A phenylalanine lies among valine, alanine and leucine side chains on the surface of a putative bacterial tRNA (cytidine(34)-2'-O)-methyltransferase. This nonpolar patch and its acidic border formed the target site for an 86-residue minibinder. All structures and effects on binding described here were computed predictions, and none was measured.

Target sequence: MHIVLVEPEIPQNTGSIARLAAATGSPLHLVGELGFSLEDRYLKRAGLDYWPFVDLYTHDDFADFVAEVEPSALFGFSTHAQRSYTEARYNEGDALIFGSESRGLPAELKQSLDPLWHIPMPGTGVRSLNLANAVSIVLYEGLRQLAVV

Starting binder: QARRLRLTSLPNPEEKSPTYLAYYLLGILRHAERELRRARARGASRRERRRIIRQYVRALYRLYRLIPNPALRRLIRRYIRIIRAN

Modelled complex:
């Protein structure tokens, strides 16, 4: 499965997701403008032991990701979506697509990816999960469906 | 960092949603425009630039033959015109 971060802003989150990507053998794709440099010391420090095992790619925009990678299918995640992430049927080579920490998916992408999916939050007082946590939850549901975990 | 496309090995458009194909076609266009910009910057000959154009246009025509969706067919024709105008 492909992990796709569109315009990620916080290097510590991307570093945590890189560790997850290495641990699961999942390619990690950073799409569009990043809120940090790939030489950022927090990013490098987070993945020092794992970077040789991270299959990391950068893409100028989402259309470049689709044409360069040719994922099997596209799954976008947004807190405003109506369908739970558990209702999706995941397959090998699918793209799991997440937006930036502050803005989520860009409006154009959010409108064109239909349906969008969400992680139900039965508690109160929180509108969204940390990006690294959201990626972990969705990725492991996909891996569970594929019987790899 | 931009990656080269596999223009000789295209995905089966019957297995992809219209949204997927719209992004895929736009990605082909953007790669063509970038490759042509780089070729001009390095002083590439008109023959070399036309060879680049032919590669992308050939791939788009193959997809055109396989995609029945009228809106996507209009996009392919538009993108072919844009690439040929370079």
């Amino acid at each position: 499965m492909h992990i796709v971060l569109v315009e990620p802003e916080i290097p510590q989150n991307t570093g945590s997701i890189a560790r997850l990507a290495a641990a699961t053998g999942s390619p990690l794709h950073l799409v569009g403008e990043l809120g940090f440099s790939l030489e950022d010391r927090y990013l490098k420090r987070a993945g020092l032991d794992y970077w040789p095992f991270v299959d990391l790619y950068t893409h100028d925009d989402f259309a470049d990701f689709v044409a360069e990678v040719e994922p099997s299918a596209l799954f976008g995640f947004s807190t405003h979506a109506q369908r739970s992430y558990t209702e999706a049927r995941y397959n090998e080579g699918d793209a799991l697509i997440f937006g930036s920490e502050s803005r989520g998916l860009p409006a154009e992408l959010k409108q064109s990816l239909d349906p969008l999916w969400h992680i139900p939050m039965p508690g109160t007082g929180v509108r969204s999960l940390n990006l690294a946590n959201a990626v972990s939850i969705v990725l492991y549901e996909g891996l569970r469906q594929l019987a790899v975990v | 960092q931009a990656r080269r496309l596999r223009l000789t090995s295209l995905p089966n458009p019957e297995e992809k949603s219209p949204t997927y194909l719209a992004y895929y076609l736009l990605g082909i266009l953007r790669h063509a425009e970038r490759e042509l910009r780089r070729a001009r910057a390095r002083g590439a000959s008109r023959r070399e630039r036309r060879r680049i154009i032919r590669q992308y246009v050939r791939a788009l025509y193959r997809l055109y033959r396989l995609i029945p969706n009228p809106a996507l067919r209009r996009l392919i024709r538009r993108y072919i015109r844009i690439i040929r105008a370079n």

In the starting model, the binder's first helix laid Tyr20, Tyr23 and Tyr24 across the patch, while its Arg30 and Arg34 paired with target aspartates. Below, target residues are always identified as such, and all others belong to the binder.

## Trial 1: Position 26

With glutamate in place of Leu26, predicted engagement of the target intensified. Both side chains rested against target Ala63, and Arg30 gained a salt bridge to target Asp64. That pairing may have outweighed the cost of putting a negative charge near target Asp61. The variant became the current lead.

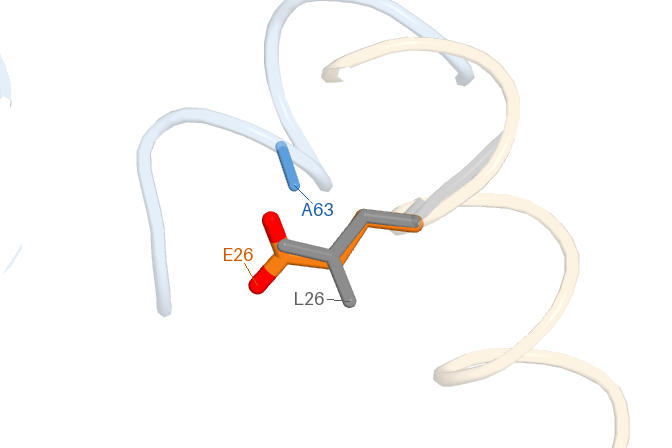
Glutamate (orange) in place of Leu26 (gray), with target Ala63 (blue). Each close-up shows one of several predicted models, with close polar atoms joined by dashes; the text goes by what most predictions agree on, which may be fewer bonds.

## Trial 2: Positions 3, 11, 26 and 30

For asparagine in place of Arg3, leucine in place of Pro11, and lysine in place of both Glu26 and Arg30, the predicted effect on binding was unfavorable. Lys30 kept the salt bridges to target Asp61 and Asp64, and Lys26 removed the like-charge pairing, but Leu5 lost its contact with target Glu68. A seemingly better charge match was not enough to carry the set.

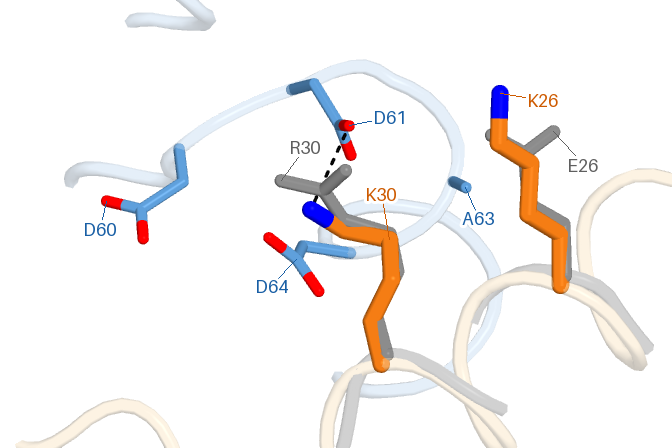
Lysine in place of Arg30 and Glu26, with target Asp60, Asp61, Ala63 and Asp64.

## Trial 3: Positions 3, 5, 20 and 23

A variant with asparagine in place of Arg3, valine in place of Leu5, leucine in place of Tyr20 and histidine in place of Tyr23 was predicted to fall far short of the current lead. It could not be placed reliably on the target. Tyr20 had covered target Val66, Pro71 and Leu74, and Tyr23 had reached target Phe62, Ala63, Val66, Leu109 and Ser112. Smaller side chains may have left this surface poorly covered.

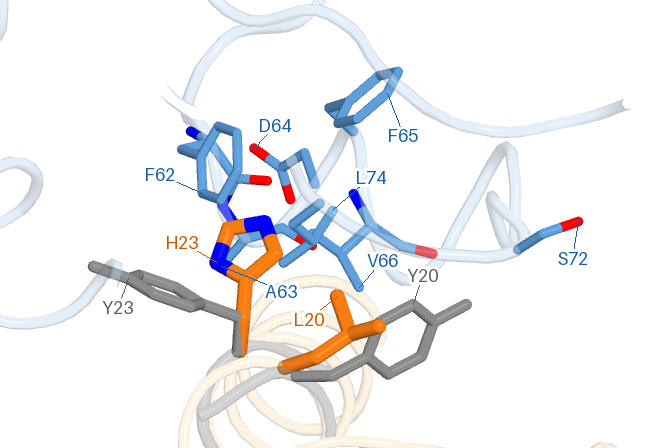
Histidine in place of Tyr23 and leucine in place of Tyr20, overlaid on the earlier pose near target Phe62, Val66 and Leu74.

## Trial 4: Positions 1, 5, 23 and 34

Introducing alanine in place of Gln1, valine in place of Leu5, aspartate in place of Tyr23 and isoleucine in place of Arg34 brought a steep decline in predicted binding. No dependable complex emerged. A carboxylate facing the nonpolar patch could have been costly, as could losing the salt bridge from Arg34 to target Asp64.

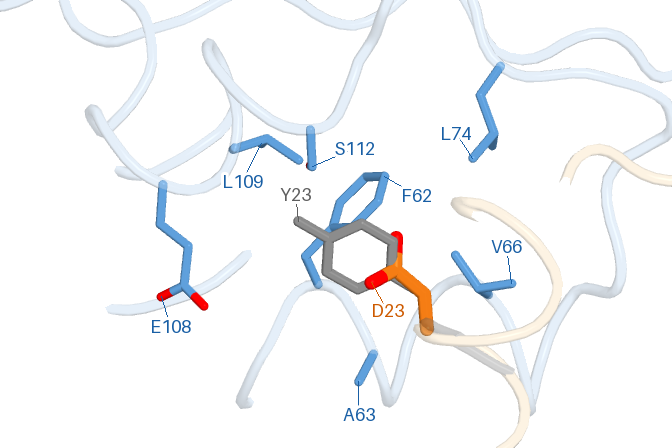
Aspartate in place of Tyr23, overlaid on the earlier pose near target Phe62, Val66 and Leu109.

## Trial 5: Position 14

With alanine in place of Glu14, computed binding was on par with that of the current lead. Neither loop residue made lasting contact with the target, which probably explains the indifference. The substitution was not retained.

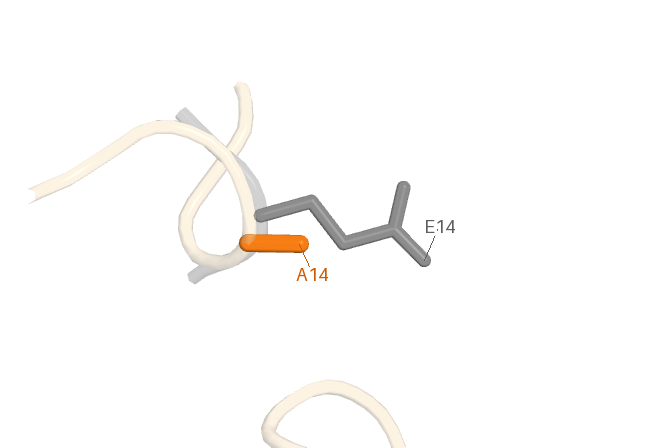
Alanine in place of Glu14, with no target residue close enough to show.

## Trial 6: Positions 16, 19, 23 and 34

The variant with glutamate in place of Lys16, aspartate in place of Thr19, lysine in place of Tyr23 and phenylalanine in place of Arg34 was judged far worse in predicted binding. Its position on the target was uncertain. Lys16 had hydrogen-bonded to the backbone of target Pro71 and Ser72, and Thr19 to that of target Ser112. Carboxylates cannot donate such bonds, although losing the tyrosine ring or the arginine's salt bridge may also have mattered.

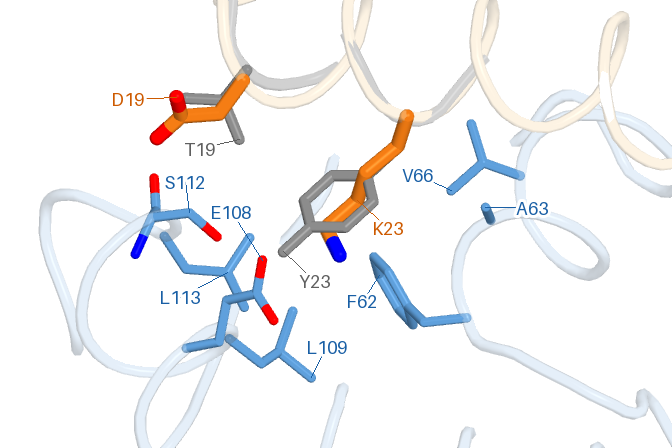
Lysine in place of Tyr23 and aspartate in place of Thr19, overlaid on the earlier pose near target Phe62, Leu109 and Ser112.

## Trial 7: Positions 16, 19, 23 and 30

With arginine in place of Lys16, valine in place of Thr19, histidine in place of Tyr23 and lysine in place of Arg30, modelled engagement waned sharply. Although each exchange looked fairly conservative, no trustworthy arrangement remained. Valine lacks threonine's hydroxyl and histidine lacks tyrosine's reach, so the hydrogen bonds to target Ser112 were plausible casualties.

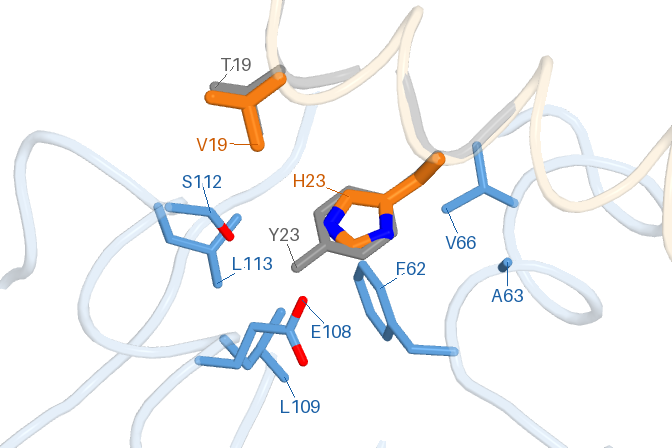
Histidine in place of Tyr23 and valine in place of Thr19, overlaid on the earlier pose near target Phe62, Ser112 and Leu113.

## Trial 8: Position 5

For methionine in place of Leu5, the computed verdict on binding was unfavorable. Leucine had lain against target Ala67 and Glu68, whereas methionine met only the alanine. The branched side chain apparently fitted this edge of the site better than the flexible, linear one.

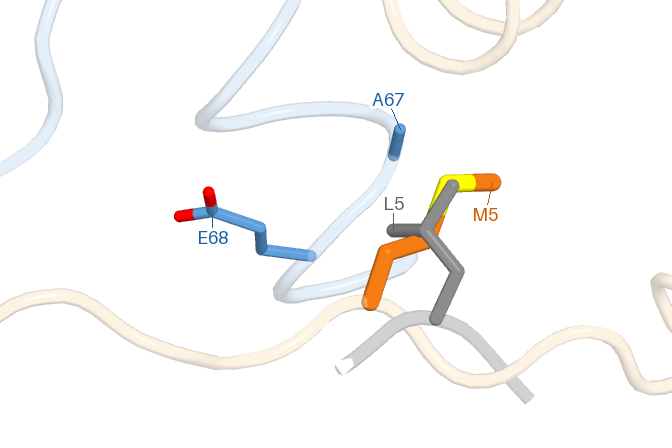
Methionine in place of Leu5, with target Ala67 and Glu68.

## Trial 9: Position 23

The design with leucine in place of Tyr23 was predicted to underperform the current lead. Leucine still touched target Phe62 and Val66, but gave up target Ala63, Leu109 and Ser112, including the hydrogen bond to the serine. This single substitution suggested that nonpolar character supplied only part of tyrosine's value, with its length and hydroxyl adding more.

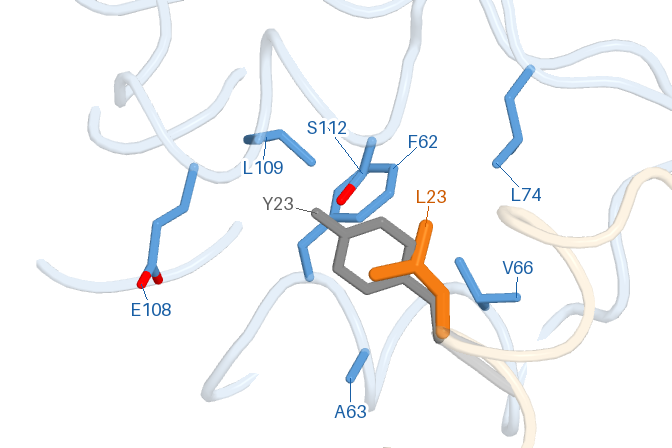
Leucine in place of Tyr23, with target Phe62, Ala63, Val66, Leu109 and Ser112.

## Trial 10: Position 19

Putting tyrosine in place of Thr19 produced a large drop in expected binding. Threonine had nestled against target Ser112 and bonded to its backbone, whereas the variant had no reliable placement. The bulky ring probably could not fit where the helix approached the target so closely.

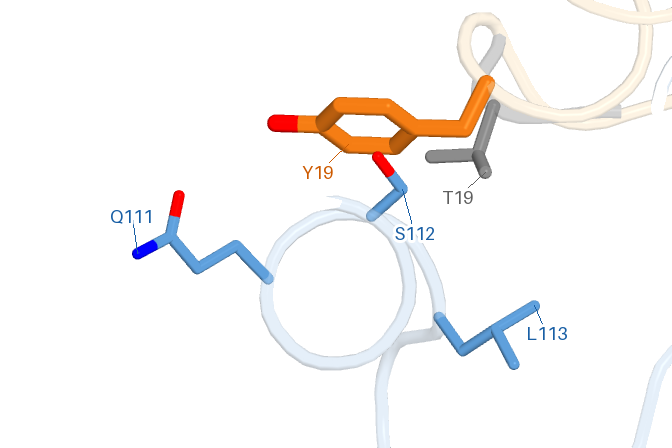
Tyrosine in place of Thr19, with target Gln111, Ser112 and Leu113.

## Trial 11: Positions 25, 33, 61 and 66

With isoleucine in place of Leu25, leucine in place of Glu33, glutamate in place of Tyr61 and arginine in place of Leu66, predicted binding was better than that of the current lead. None of these positions consistently touched the target before or after, and Arg30 lost its salt bridge to target Asp61, so the contacts did not explain the gain. All four substitutions were carried forward.

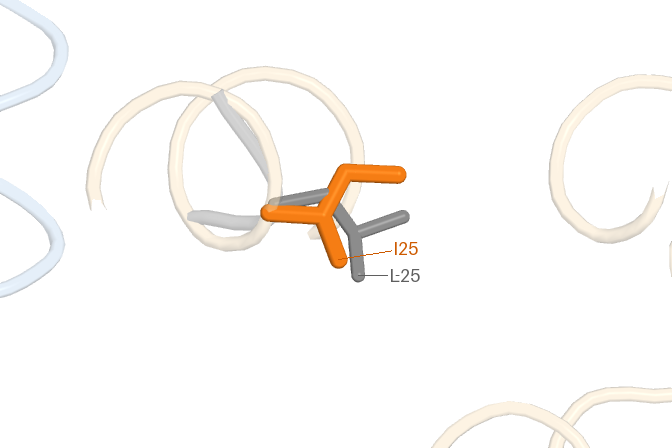
Isoleucine in place of Leu25, with no target residue close enough to show.

## Trial 12: Positions 5, 19, 28 and 34

The variant with methionine in place of Leu5, tyrosine in place of both Thr19 and Arg34, and phenylalanine in place of Ile28 was judged far worse in computed binding. No credible complex was found. Tyrosine at position 19 had done similar damage alone and may have sufficed here, leaving the effects at positions 28 and 34 unresolved.

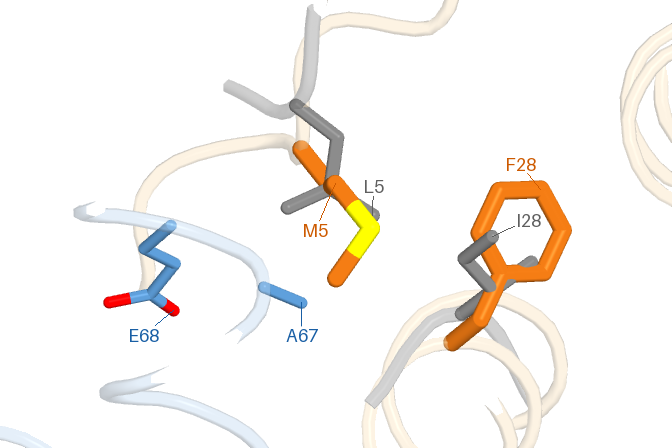
Methionine in place of Leu5 and phenylalanine in place of Ile28, overlaid on the earlier pose near target Ala67 and Glu68.

## Trial 13: Positions 5, 16, 30 and 66

With phenylalanine in place of Leu5, arginine in place of Lys16, lysine in place of Arg30 and leucine in place of Arg66, predicted engagement weakened greatly. Phe5 preserved leucine's contacts, and Leu66 stayed off the interface. Arg16 held the backbone of target Pro71 but released target Ser72, while Lys30 paired with target Asp61 instead of target Asp64. Preserving charge had not preserved the contacts, though no single substitution could be blamed.

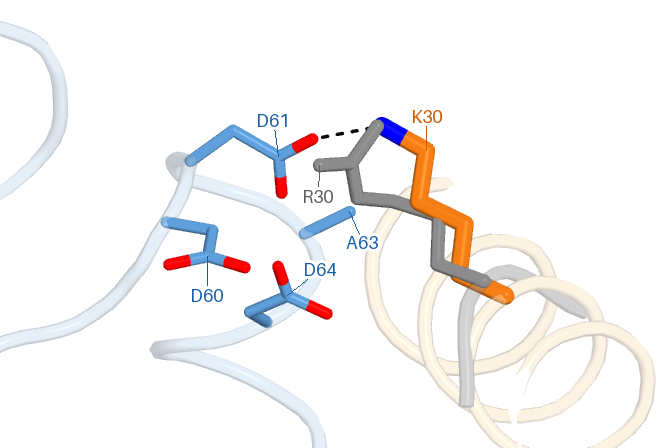
Lysine in place of Arg30, with target Asp60, Asp61, Ala63 and Asp64.

## Trial 14: Positions 5, 11, 16 and 26

For phenylalanine in place of Leu5, alanine in place of Pro11, glutamate in place of Lys16 and glutamine in place of Glu26, the binding prediction was strongly unfavorable. The binder's placement became doubtful despite its intact interface tyrosines. Reversing the charge at position 16, which had bonded to the target backbone, was one plausible cause.

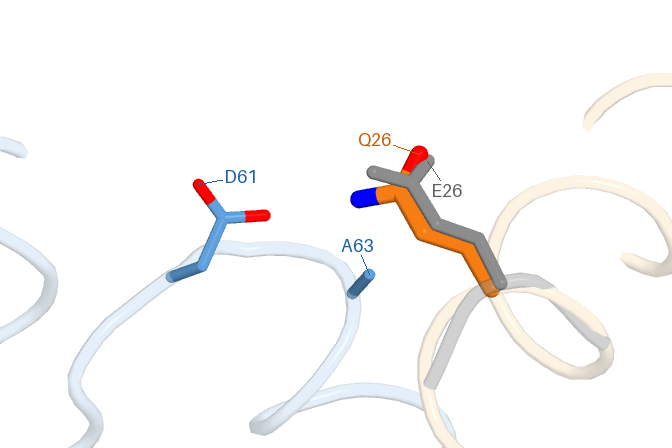
Glutamine in place of Glu26, overlaid on the earlier pose near target Asp61 and Ala63.

## Trial 15: Positions 11, 26, 28 and 34

A design with lysine in place of Pro11, leucine in place of Glu26, threonine in place of Ile28 and glutamate in place of Arg34 trailed the current lead in predicted binding. Position 34 lost its salt bridge to target Asp64, and Tyr24 its hydrogen bond to target Glu70. These losses, along with the reversal of trial 1, may have outweighed a new contact between Leu10 and target Glu70.

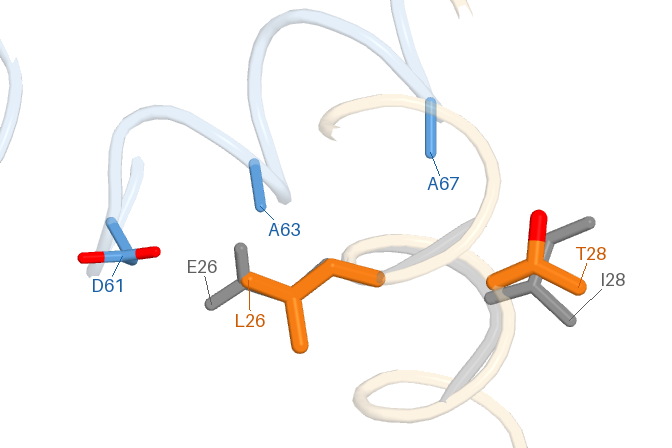
Leucine in place of Glu26 and threonine in place of Ile28, with target Asp61, Ala63 and Ala67.

## Trial 16: Positions 2, 8, 14 and 22

Introducing serine in place of both Ala2 and Ala22, glycine in place of Thr8 and alanine in place of Glu14 improved predicted binding. Ser2 merely grazed target Glu68 and the others made no persistent contact, so the interface offered little explanation. The whole set was retained.

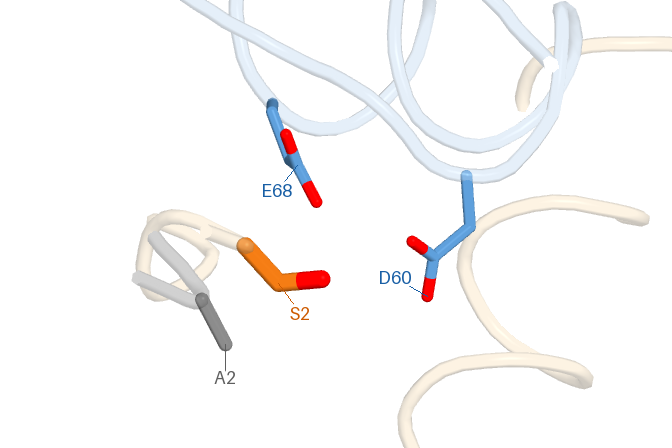
Serine in place of Ala2, with target Asp60 and Glu68.

## What the target favored

The best design combined the substitutions of trials 1, 11 and 16. Its interface was modelled with confidence, and its predicted binding was far better than at the start.

Final binder: QSRRLRLGSLPNPAEKSPTYLSYYIEGILRHALRELRRARARGASRRERRRIIRQYVRALERLYRRIPNPALRRLIRRYIRIIRAN

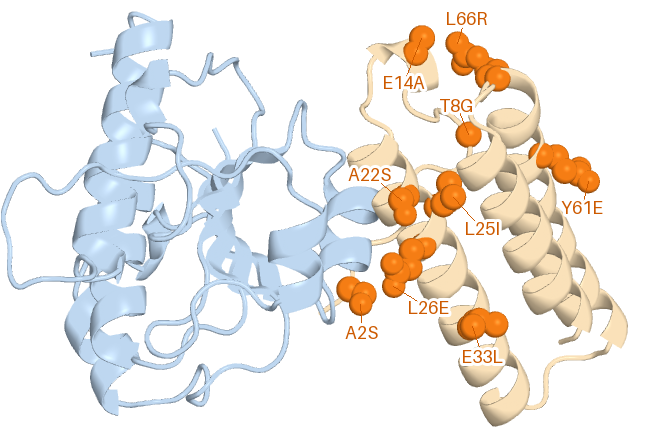
The final complex, with the target pale blue, the binder pale orange and side chains that differ from the start as orange spheres.

The predictions favored an aromatic center, with Tyr23 spanning target Phe62, Val66 and Leu109 and hydrogen-bonding to target Ser112. Tyr20 and Tyr24 extended that surface, although neither was varied alone. Around it, the preferred designs kept a small hydroxyl-bearing threonine at 19, a branched leucine at 5 and a lysine at 16 that reached the target backbone.

At the acidic border, the predictions favored designs with arginines at 30 and 34, yet preferred glutamate to leucine at 26. They argued against bulk at 19, methionine at 5 and smaller side chains at 23. Less directly, because these changes came only in combinations, they also argued against charge at 23 and acidic residues at 16, 19 and 34.